How does a small antibody domain grip a surface where nonpolar patches lie among charges of both signs? This site on NPY3, a phototropic-responsive NPH3 family protein from Arabidopsis thaliana, is mostly helical, with glycines and alanines interspersed among arginines, lysines and carboxylates. Covering a nonpolar patch is generally favorable, but covering a charge strips away its water, a cost that a polar partner has to repay.

The target sequence, which may be one domain of the protein: DWWVEDLAELSIDLFKRVVSTIRRKGGVLPEVIGEALEVYAAKRIPGFMIQNDDNDDEEDVMEQRSLLETLVSMLPSEKQSVSCGFLIKLLKSSVSFECGEEERKELSRRIGEKLEEANVGDLLIRAPEGGETVYDIDIVETLIDEFVTQTEKRDELDCSDDINDSSKANVAKLIDGYLAEISRIETNLSTTKFITIAEKVSTFPRQSHDGVYRAIDMFLKQHPGITKSEKKSSSKLMDCRKLSPEACAHAVQNERLPLRVVVQILFFEQVR

The starting binder, a nanobody of 118 residues: EVQLLESGGGEVQPGGSLRLSCAASGFTVSRNYISWYRQAPGKQREWVSTIYSGDSTNYAESVKGRFTISRDNAKNTLYLQMSSLRAEDTAVYYCAKEPWDSGEFDYWGQGTLVTVKP

Backbone model:
Amino acid sequence: DWWVEDLAELSIDLFKRVVSTIRRKGGVLPEVIGEALEVYAAKRIPGFMIQNDDNDDEEDVMEQRSLLETLVSMLPSEKQSVSCGFLIKLLKSSVSFECGEEERKELSRRIGEKLEEANVGDLLIRAPEGGETVYDIDIVETLIDEFVTQTEKRDELDCSDDINDSSKANVAKLIDGYLAEISRIETNLSTTKFITIAEKVSTFPRQSHDGVYRAIDMFLKQHPGITKSEKKSSSKLMDCRKLSPEACAHAVQNERLPLRVVVQILFFEQVR
Amino acid sequence: EVQLLESGGGEVQPGGSLRLSCAASGFTVSRNYISWYRQAPGKQREWVSTIYSGDSTNYAESVKGRFTISRDNAKNTLYLQMSSLRAEDTAVYYCAKEPWDSGEFDYWGQGTLVTVKP
Repeated sequence: DWWVEDLAELSIDLFKRVVSTIRRKGGVLPEVIGEALEVYAAKRIPGFMIQNDDNDDEEDVMEQRSLLETLVSMLPSEKQSVSCGFLIKLLKSSVSFECGEEERKELSRRIGEKLEEANVGDLLIRAPEGGETVYDIDIVETLIDEFVTQTEKRDELDCSDDINDSSKANVAKLIDGYLAEISRIETNLSTTKFITIAEKVSTFPRQSHDGVYRAIDMFLKQHPGITKSEKKSSSKLMDCRKLSPEACAHAVQNERLPLRVVVQILFFEQVR
Repeated sequence: EVQLLESGGGEVQPGGSLRLSCAASGFTVSRNYISWYRQAPGKQREWVSTIYSGDSTNYAESVKGRFTISRDNAKNTLYLQMSSLRAEDTAVYYCAKEPWDSGEFDYWGQGTLVTVKP
């Protein structure tokens, strides 16, 4: 709305005062407040909307930190008020500008509540300078851990929540896509790291393991120097019985897979 | 046999919009990763966007915020909604079953030309 864009012209102190007044009066949905925060962040934080990987060294880190901490403090508590993608961008910025631990933990908690709503593109966050990888894989592990922790708490309370299983299934698909993408891009991705991430969601319900297969196959294709033991360990991530006929047809011709796995796929196709 | 057929290209003024379609046969779009690529005259083919099996997406920075990839599982069809078009978006647009999935480049369509007038 027009007033949302006008608010982005204000200093952070005025912006905070105006938004706080609007919230106190009521009659404005939390989603509109979330939009105002997102527009403000996009305008005022250099590189917020565009992943800016190396050109902020002249910024006043302390000023940006203070602005970012203020925006995080203003987030409405309502789950639907802000997108998961926006929260992930805030988290990335909070690390870059060295925001306090409290702010980073709150962002991770909020992202964990709705990780299934993220896109693969949201998770492709540039790594800090000097790292071995193009993308920051550790931050994504943290987000997955937070999601897992929250879903385990809900499982203990509810025992069989269909909503919880739907969220797990969606996150499994998301992480399968993410693993395929980082496997394609990252020549230095270790087998240990690939497996560690995949195992965090390995027990989540999936209608098929085609996504797991794709991630494994991409990893094998882009890392031809890995050992037979590593190939075996990676291949154990998928349940061959859960491959679609399309995936089975591809896999039985796939010379990158261990022979034992190909034989297992052929056996299960016969029994089916 | 995997087949992809693009349509919806044409001429448009800067700032205009177009919606491209990609009709797929021989595989299920809902269970596969599918991408749009484009190739401008005299340039290498470049990635534009991918949609994953759970409907999550990824976009090239040059089109982020302007293009939206989607699919209709009932019609087994992929779409690319393009808005705020610029002259540099002029290219032949291709849909492809994601190359890393099979490593096979014959999983590309014929392409559809988009021309944004200068």

Residues are numbered sequentially along each chain, not by an antibody scheme. Every structure and every effect here comes from computed predictions, and none is measured.

At the start, the binder's CDR1 gathers around target Arg214: Arg31 hydrogen-bonds to it through the backbone, Asn32 bonds to it and to target Glu246, and Tyr33 lies against it and target Gly177. In CDR2, Tyr52 bonds to target Glu181, while residues 56 to 58 follow the target loop from Asn119 to Gly121. In CDR3, Trp100 rests on target Ala180, Arg184 and Met218.

The first step combines R31S, D55G and P99Q, and predicted affinity turns out probably lower. Ser31 lacks the backbone bond to target Arg214. In CDR2, Asp55 only grazes target Asn119, and its glycine replacement grazes target Ile50 and Gln51 instead. Position 99 in CDR3 has no stable partner before or after. The binder also docks differently, so the lost bond is only one possible cause. The starting design remains the running best.

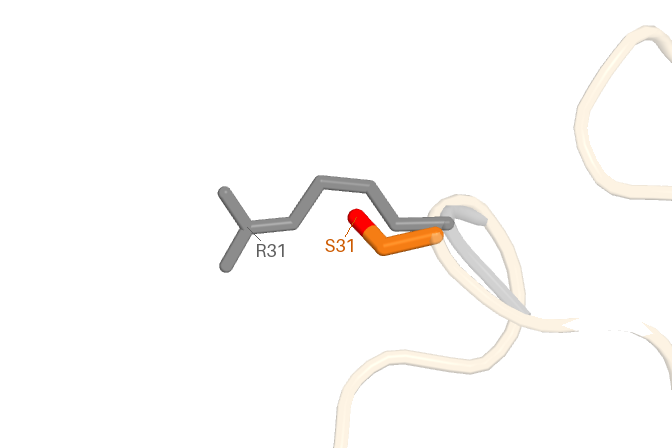
R31S, with the old binder laid onto the new pose, the old side chain gray and the new one orange; target residues, blue in these close-ups, are too distant to appear here. In every panel, a dashed line is a polar contact in that particular model; a bond that most other predictions lack is treated as absent in the text.

Next come R31S, D55G and E104Y, and the computed verdict is a large loss. CDR3 residue Glu104, which has no stable target contact, trades its charge for an aromatic ring. The binder can no longer be placed reliably on the target, so there are no new contacts to interpret. None of the substitutions is kept.

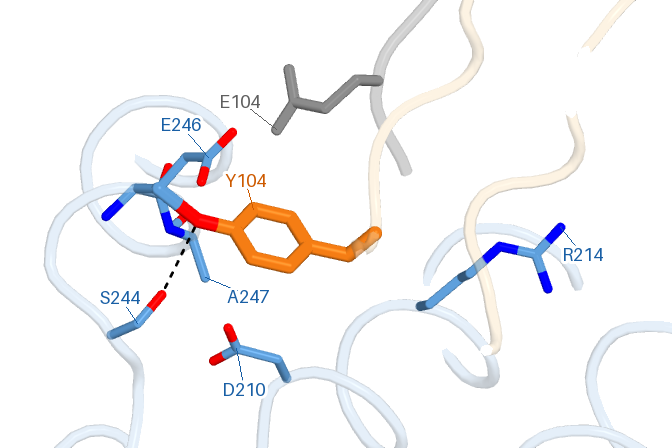
E104Y, with the old binder overlaid on the new pose, near target Asp210, Arg214, Ser244, Glu246 and Ala247.

The calculations indicate that R31S, D55G and P99T strongly disfavor complex formation. Again no dependable binding arrangement emerges. Adding glycine and removing proline can both loosen a loop, which may matter here. However, all three steps so far share R31S and D55G, and none separates their effects. We stay with the starting design.

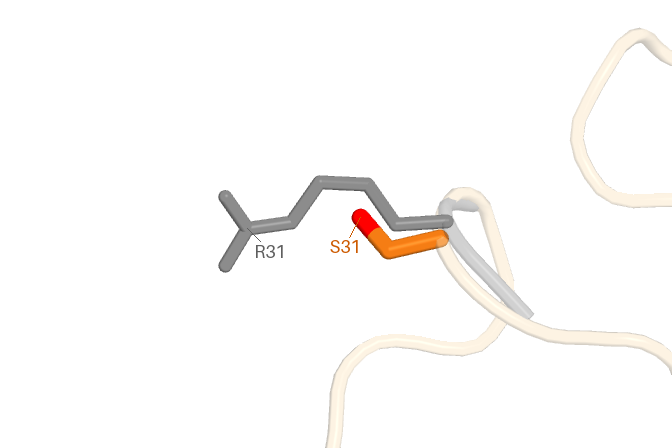
R31S, with the old binder overlaid on the new pose and no target residue near enough to draw.

With Y33W alone, predicted affinity is about unchanged. The larger ring in CDR1 keeps tyrosine's contacts with target Gly177 and Arg214 and extends to Ala180. Elsewhere, binder Thr57 gains a backbone bond with target Val120, the backbone of binder Pro99 bonds to target Arg214, and binder Asp101 forms a salt bridge with target Arg256. Binder Ser56 loses its packing against target Asn119. Added contacts evidently need not improve a design, and the running best stands.

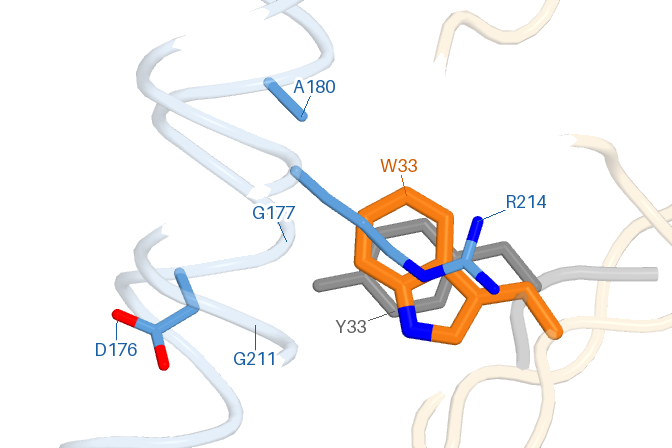
Y33W beside target Asp176, Gly177, Ala180, Gly211 and Arg214.

For R31S together with Y33W, the computed verdict is a gain, and this becomes the running best. Trp33 spreads over target Asp176, Gly177, Ala180 and Arg214. Glycine and alanine leave a helix surface open enough for a broad, flat indole to approach. Binder Thr57 again gains the backbone bond with target Val120, and binder Ser56 again loses its packing.

Since Y33W alone is neutral, Ser31 appears to help in this background, even though it gives up the backbone bond to target Arg214. Perhaps releasing that bond lets the tryptophan settle better, but the contacts do not establish this.

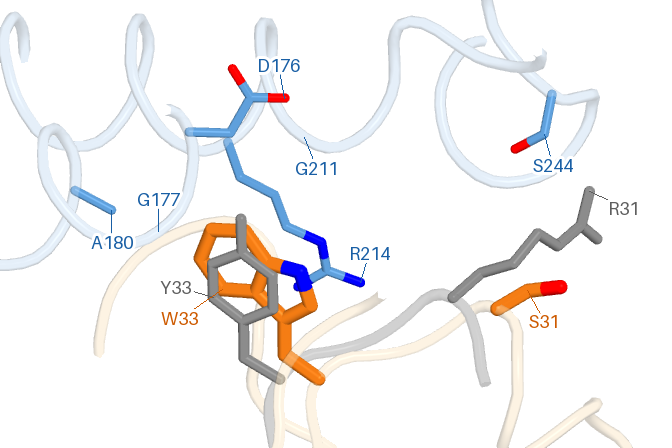
Y33W and R31S with target Asp176, Gly177, Ala180, Gly211, Arg214 and Ser244.

Adding S53T and P99T is calculated to disfavor the complex strongly. In CDR2, Ser53 only brushes target Lys173, whereas Thr53 hydrogen-bonds to target Asn119. Thr99 makes a backbone bond to target Arg214, which proline merely skims. These bonds look attractive, but they belong to a different docking arrangement, presumably a poorer fit overall. The pair is dropped.

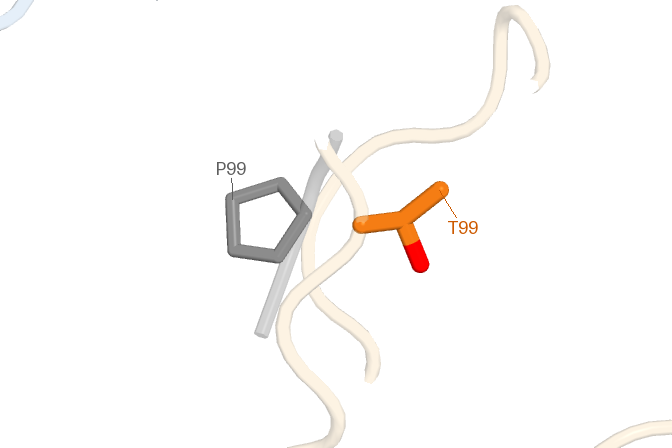
P99T, with the old binder superimposed on the new pose and no target residue within drawing range.

Following W33Y, S53T and P99T, predicted affinity is far lower than for the running best. The binder shifts again. Tyr33 lies against target Val120 and bonds to its backbone, leaving the helical patch that tryptophan covers. Thr53 bonds to target Asn119, and Thr99 only skims target Arg214. Restoring tyrosine does not rescue the two threonines, and nothing is carried forward.

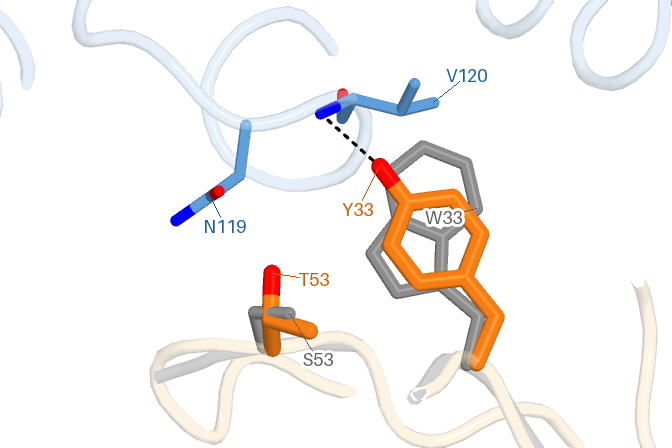
W33Y and S53T, with the old binder overlaid on the new pose, beside target Asn119 and Val120.

W33Y is next paired with P99Y, and the computed verdict is a large loss. In another altered pose, Tyr33 rests on target Val120, while Tyr99 lies along target Lys173 and hydrogen-bonds to it. Both reversions to tyrosine take residue 33 off its patch, which suggests that tryptophan helps to position this binder. Both also change position 99, however, so the cause is not isolated. The running best keeps Trp33 and Pro99.

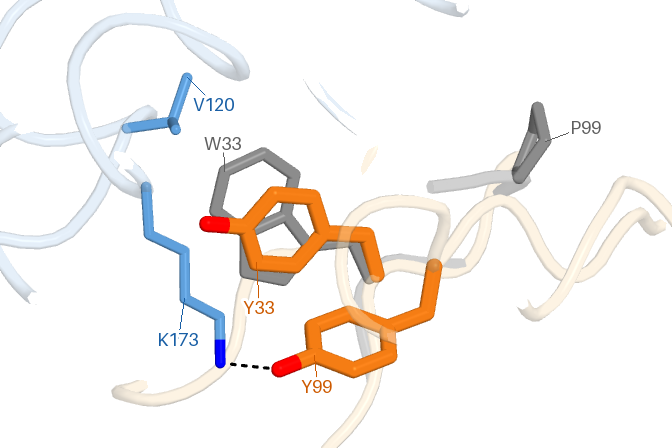
W33Y and P99Y, with the old binder overlaid on the new pose, beside target Val120 and Lys173.

The calculations indicate that V29F, N32Y, S53E and P99T favor complex formation, and all four enter the running best. Glu53 forms a salt bridge with target Arg214. Tyr32 gives up asparagine's hydrogen bond to that arginine and only brushes it and target Glu246. Neither Phe29 in CDR1 nor Thr99 holds a stable target contact. Binder Thr28 gains a bond to target Glu246, binder Trp33 trades target Asp176 and Gly177 for Glu181, and binder Tyr52 also leaves Gly177.

Giving the arginine a charged partner is a plausible source of the gain, although four simultaneous substitutions leave the credit shared. Notice that P99T, previously seen only in large losses, is acceptable in this company.

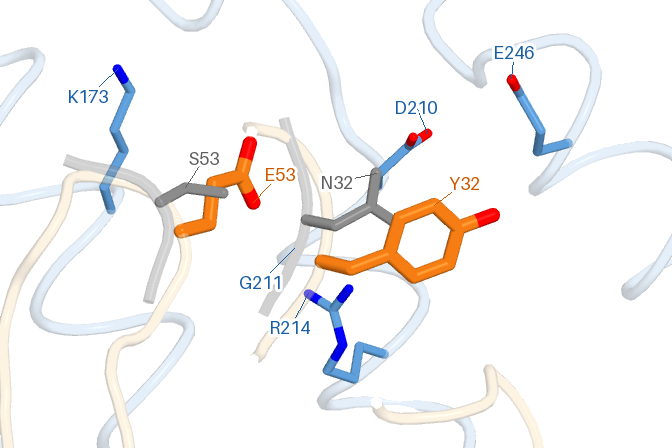
S53E and N32Y with target Lys173, Asp210, Gly211, Arg214 and Glu246.

After W33Q and E104H, predicted affinity turns out lower. Gln33 hydrogen-bonds to target Glu181 but loses the indole's packing against target Ala180, Glu181 and Arg214. Binder Glu104 by now has a salt bridge with target Lys221, whereas His104 only grazes target Glu246. The pose changes, and the loss of either the ring or the charge could be responsible. Both substitutions are discarded.

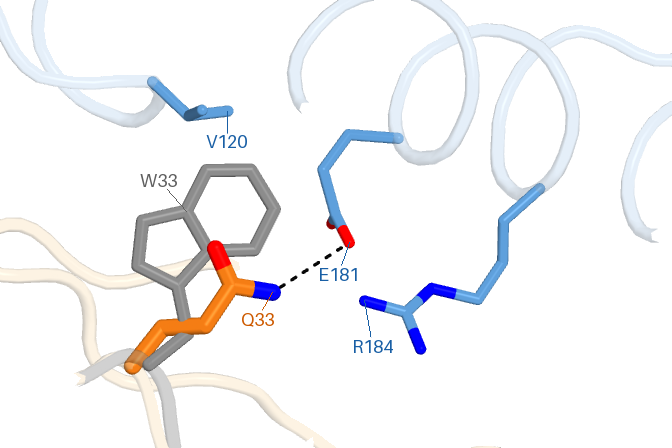
W33Q, with the old binder superimposed on the new pose, near target Val120, Glu181 and Arg184.

For S102E on its own, the computed verdict is a loss. Ser102 in CDR3 nestles against target Met218 and Lys221. One might expect glutamate to pair with the lysine, but it makes only a backbone hydrogen bond to it. The longer, charged side chain may fit poorly here, particularly with target Asp217 nearby. Contacts shift elsewhere too, and binder Thr28 loses its bond to target Glu246. Serine stays.

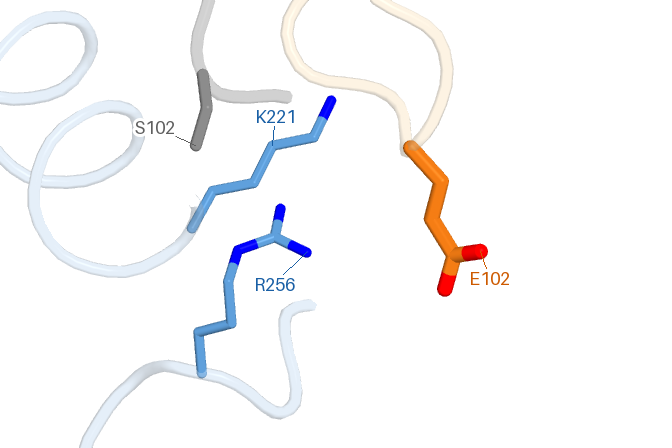
S102E, with the old binder overlaid on the new pose, near target Lys221 and Arg256.

Together, S31R, K97R, S102A and F105M are calculated to favor the complex slightly, giving a new running best. Ala102 sits against target Asp217 and Met218, and its backbone bonds to Asp217 and Lys221. A small side chain may let the main chain approach closely, which would also fit the glutamate result.

The restored Arg31 only brushes the target and lacks the backbone bond to target Arg214 that Ser31 has by this stage. CDR3 positions 97 and 105 have no stable target contact before or after. Binder Trp33 and Tyr52 return to target Gly177, with Trp33 leaving Glu181, and the backbone of binder Thr99 bonds to target Arg214. The small gain cannot be assigned to any one substitution.

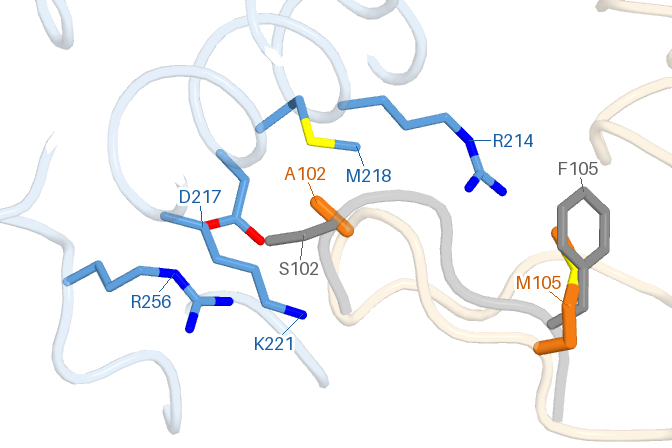
S102A and F105M with target Arg214, Asp217, Met218, Lys221 and Arg256.

Predicted affinity following R31Q is essentially unchanged. Arginine lightly touches target Ser208, Asp210, Arg214 and Ser244, and glutamine retains only the touch on Arg214. Those glancing contacts, and the positive charge, seem to contribute little in this design. The running best keeps Arg31.

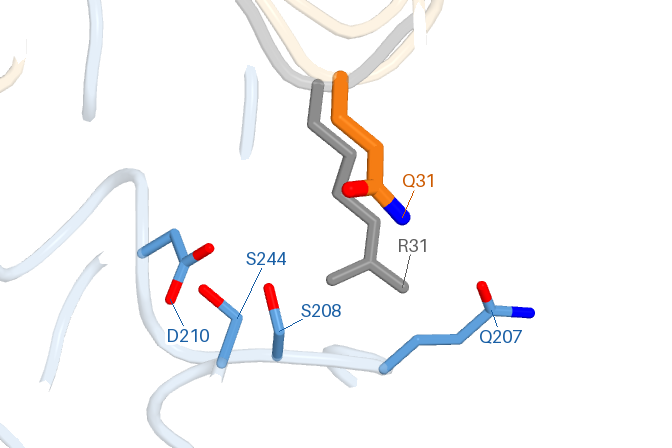
R31Q near target Gln207, Ser208, Asp210 and Ser244.

For I34M with Y107V, the computed verdict is neutral. Neither position 34 in CDR1 nor position 107 in CDR3 engages the target steadily, with either side chain. Binder Asp101 gains packing against target His250, while binder Trp100 loses its backbone bond to that histidine and its contact with target Tyr213. These indirect changes may roughly cancel, and the pair is not adopted.

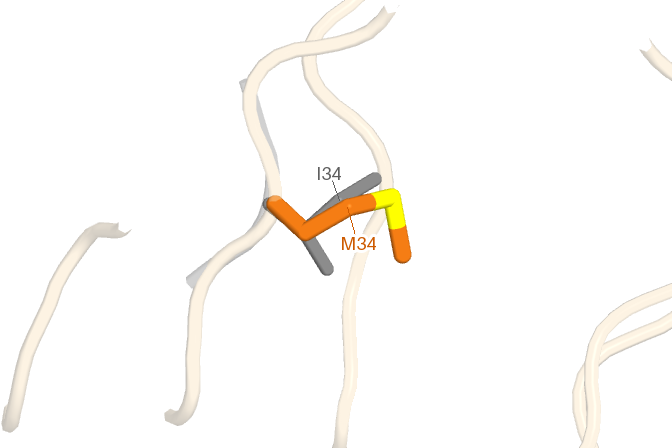
I34M, with no target residue close enough to show.

The calculations indicate that S35H with Y107V is about neutral toward complex formation. Position 35 in CDR1, like 107, has no lasting target contact before or after. Binder Lys64 comes to rest against target Met49 but also approaches the like charge of target Lys92, which may offset any benefit. The running best is unchanged.

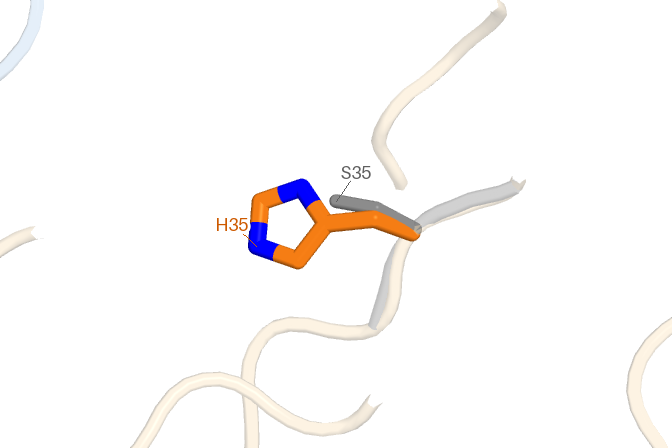
S35H, with no target residue near enough to appear.

The best design overall is therefore the one produced by S31R, K97R, S102A and F105M: EVQLLESGGGEVQPGGSLRLSCAASGFTFSRYWISWYRQAPGKQREWVSTIYEGDSTNYAESVKGRFTISRDNAKNTLYLQMSSLRAEDTAVYYCARETWDAGEMDYWGQGTLVTVKP

Relative to the start it carries V29F, N32Y, Y33W, S53E, K97R, P99T, S102A and F105M, with position 31 back at arginine. It is predicted to bind far better than the starting design, and its interface is modelled with confidence.

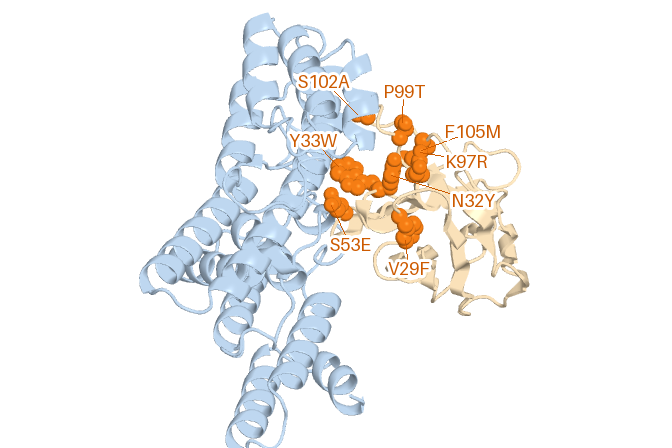
The whole final complex, with the target pale blue, the binder pale orange and the side chains that differ from the start as orange spheres.

What, then, does this target want? The predictions favor broad aromatic side chains on its helices. Binder Trp33 covers target Gly177, Ala180 and Arg214, and binder Tyr52 lies against target Val120 and Gly177 while bonding to Glu181. Binder Trp100 has moved from its starting patch to lie among target Asp210, Tyr213, Arg214, Glu246, Ala247 and His250. Binder residues 56 to 58 hold the target loop from Asn119 to Gly121, largely through hydrogen bonds involving backbone. Of these binder positions only 33 is varied, so the case for the others rests on their modelled contacts.

Around the rings, the predictions favor acidic partners for the target's basic residues: binder Glu98 for Arg184, Asp101 for Lys221 and Arg256, and Glu104 for Lys221. Binder Glu53 arrives with a gain, although its bridge to target Arg214 is not among the final design's main contacts, where the backbone of binder Thr99 bonds to that arginine. Binder position 102 does best with a small residue, while 31, 34, 35 and 107 tolerate some change. The predictions argue against glutamate at 102, against combinations that remove Trp33 or pair R31S with D55G, and against changes that win a local hydrogen bond while displacing the binder as a whole.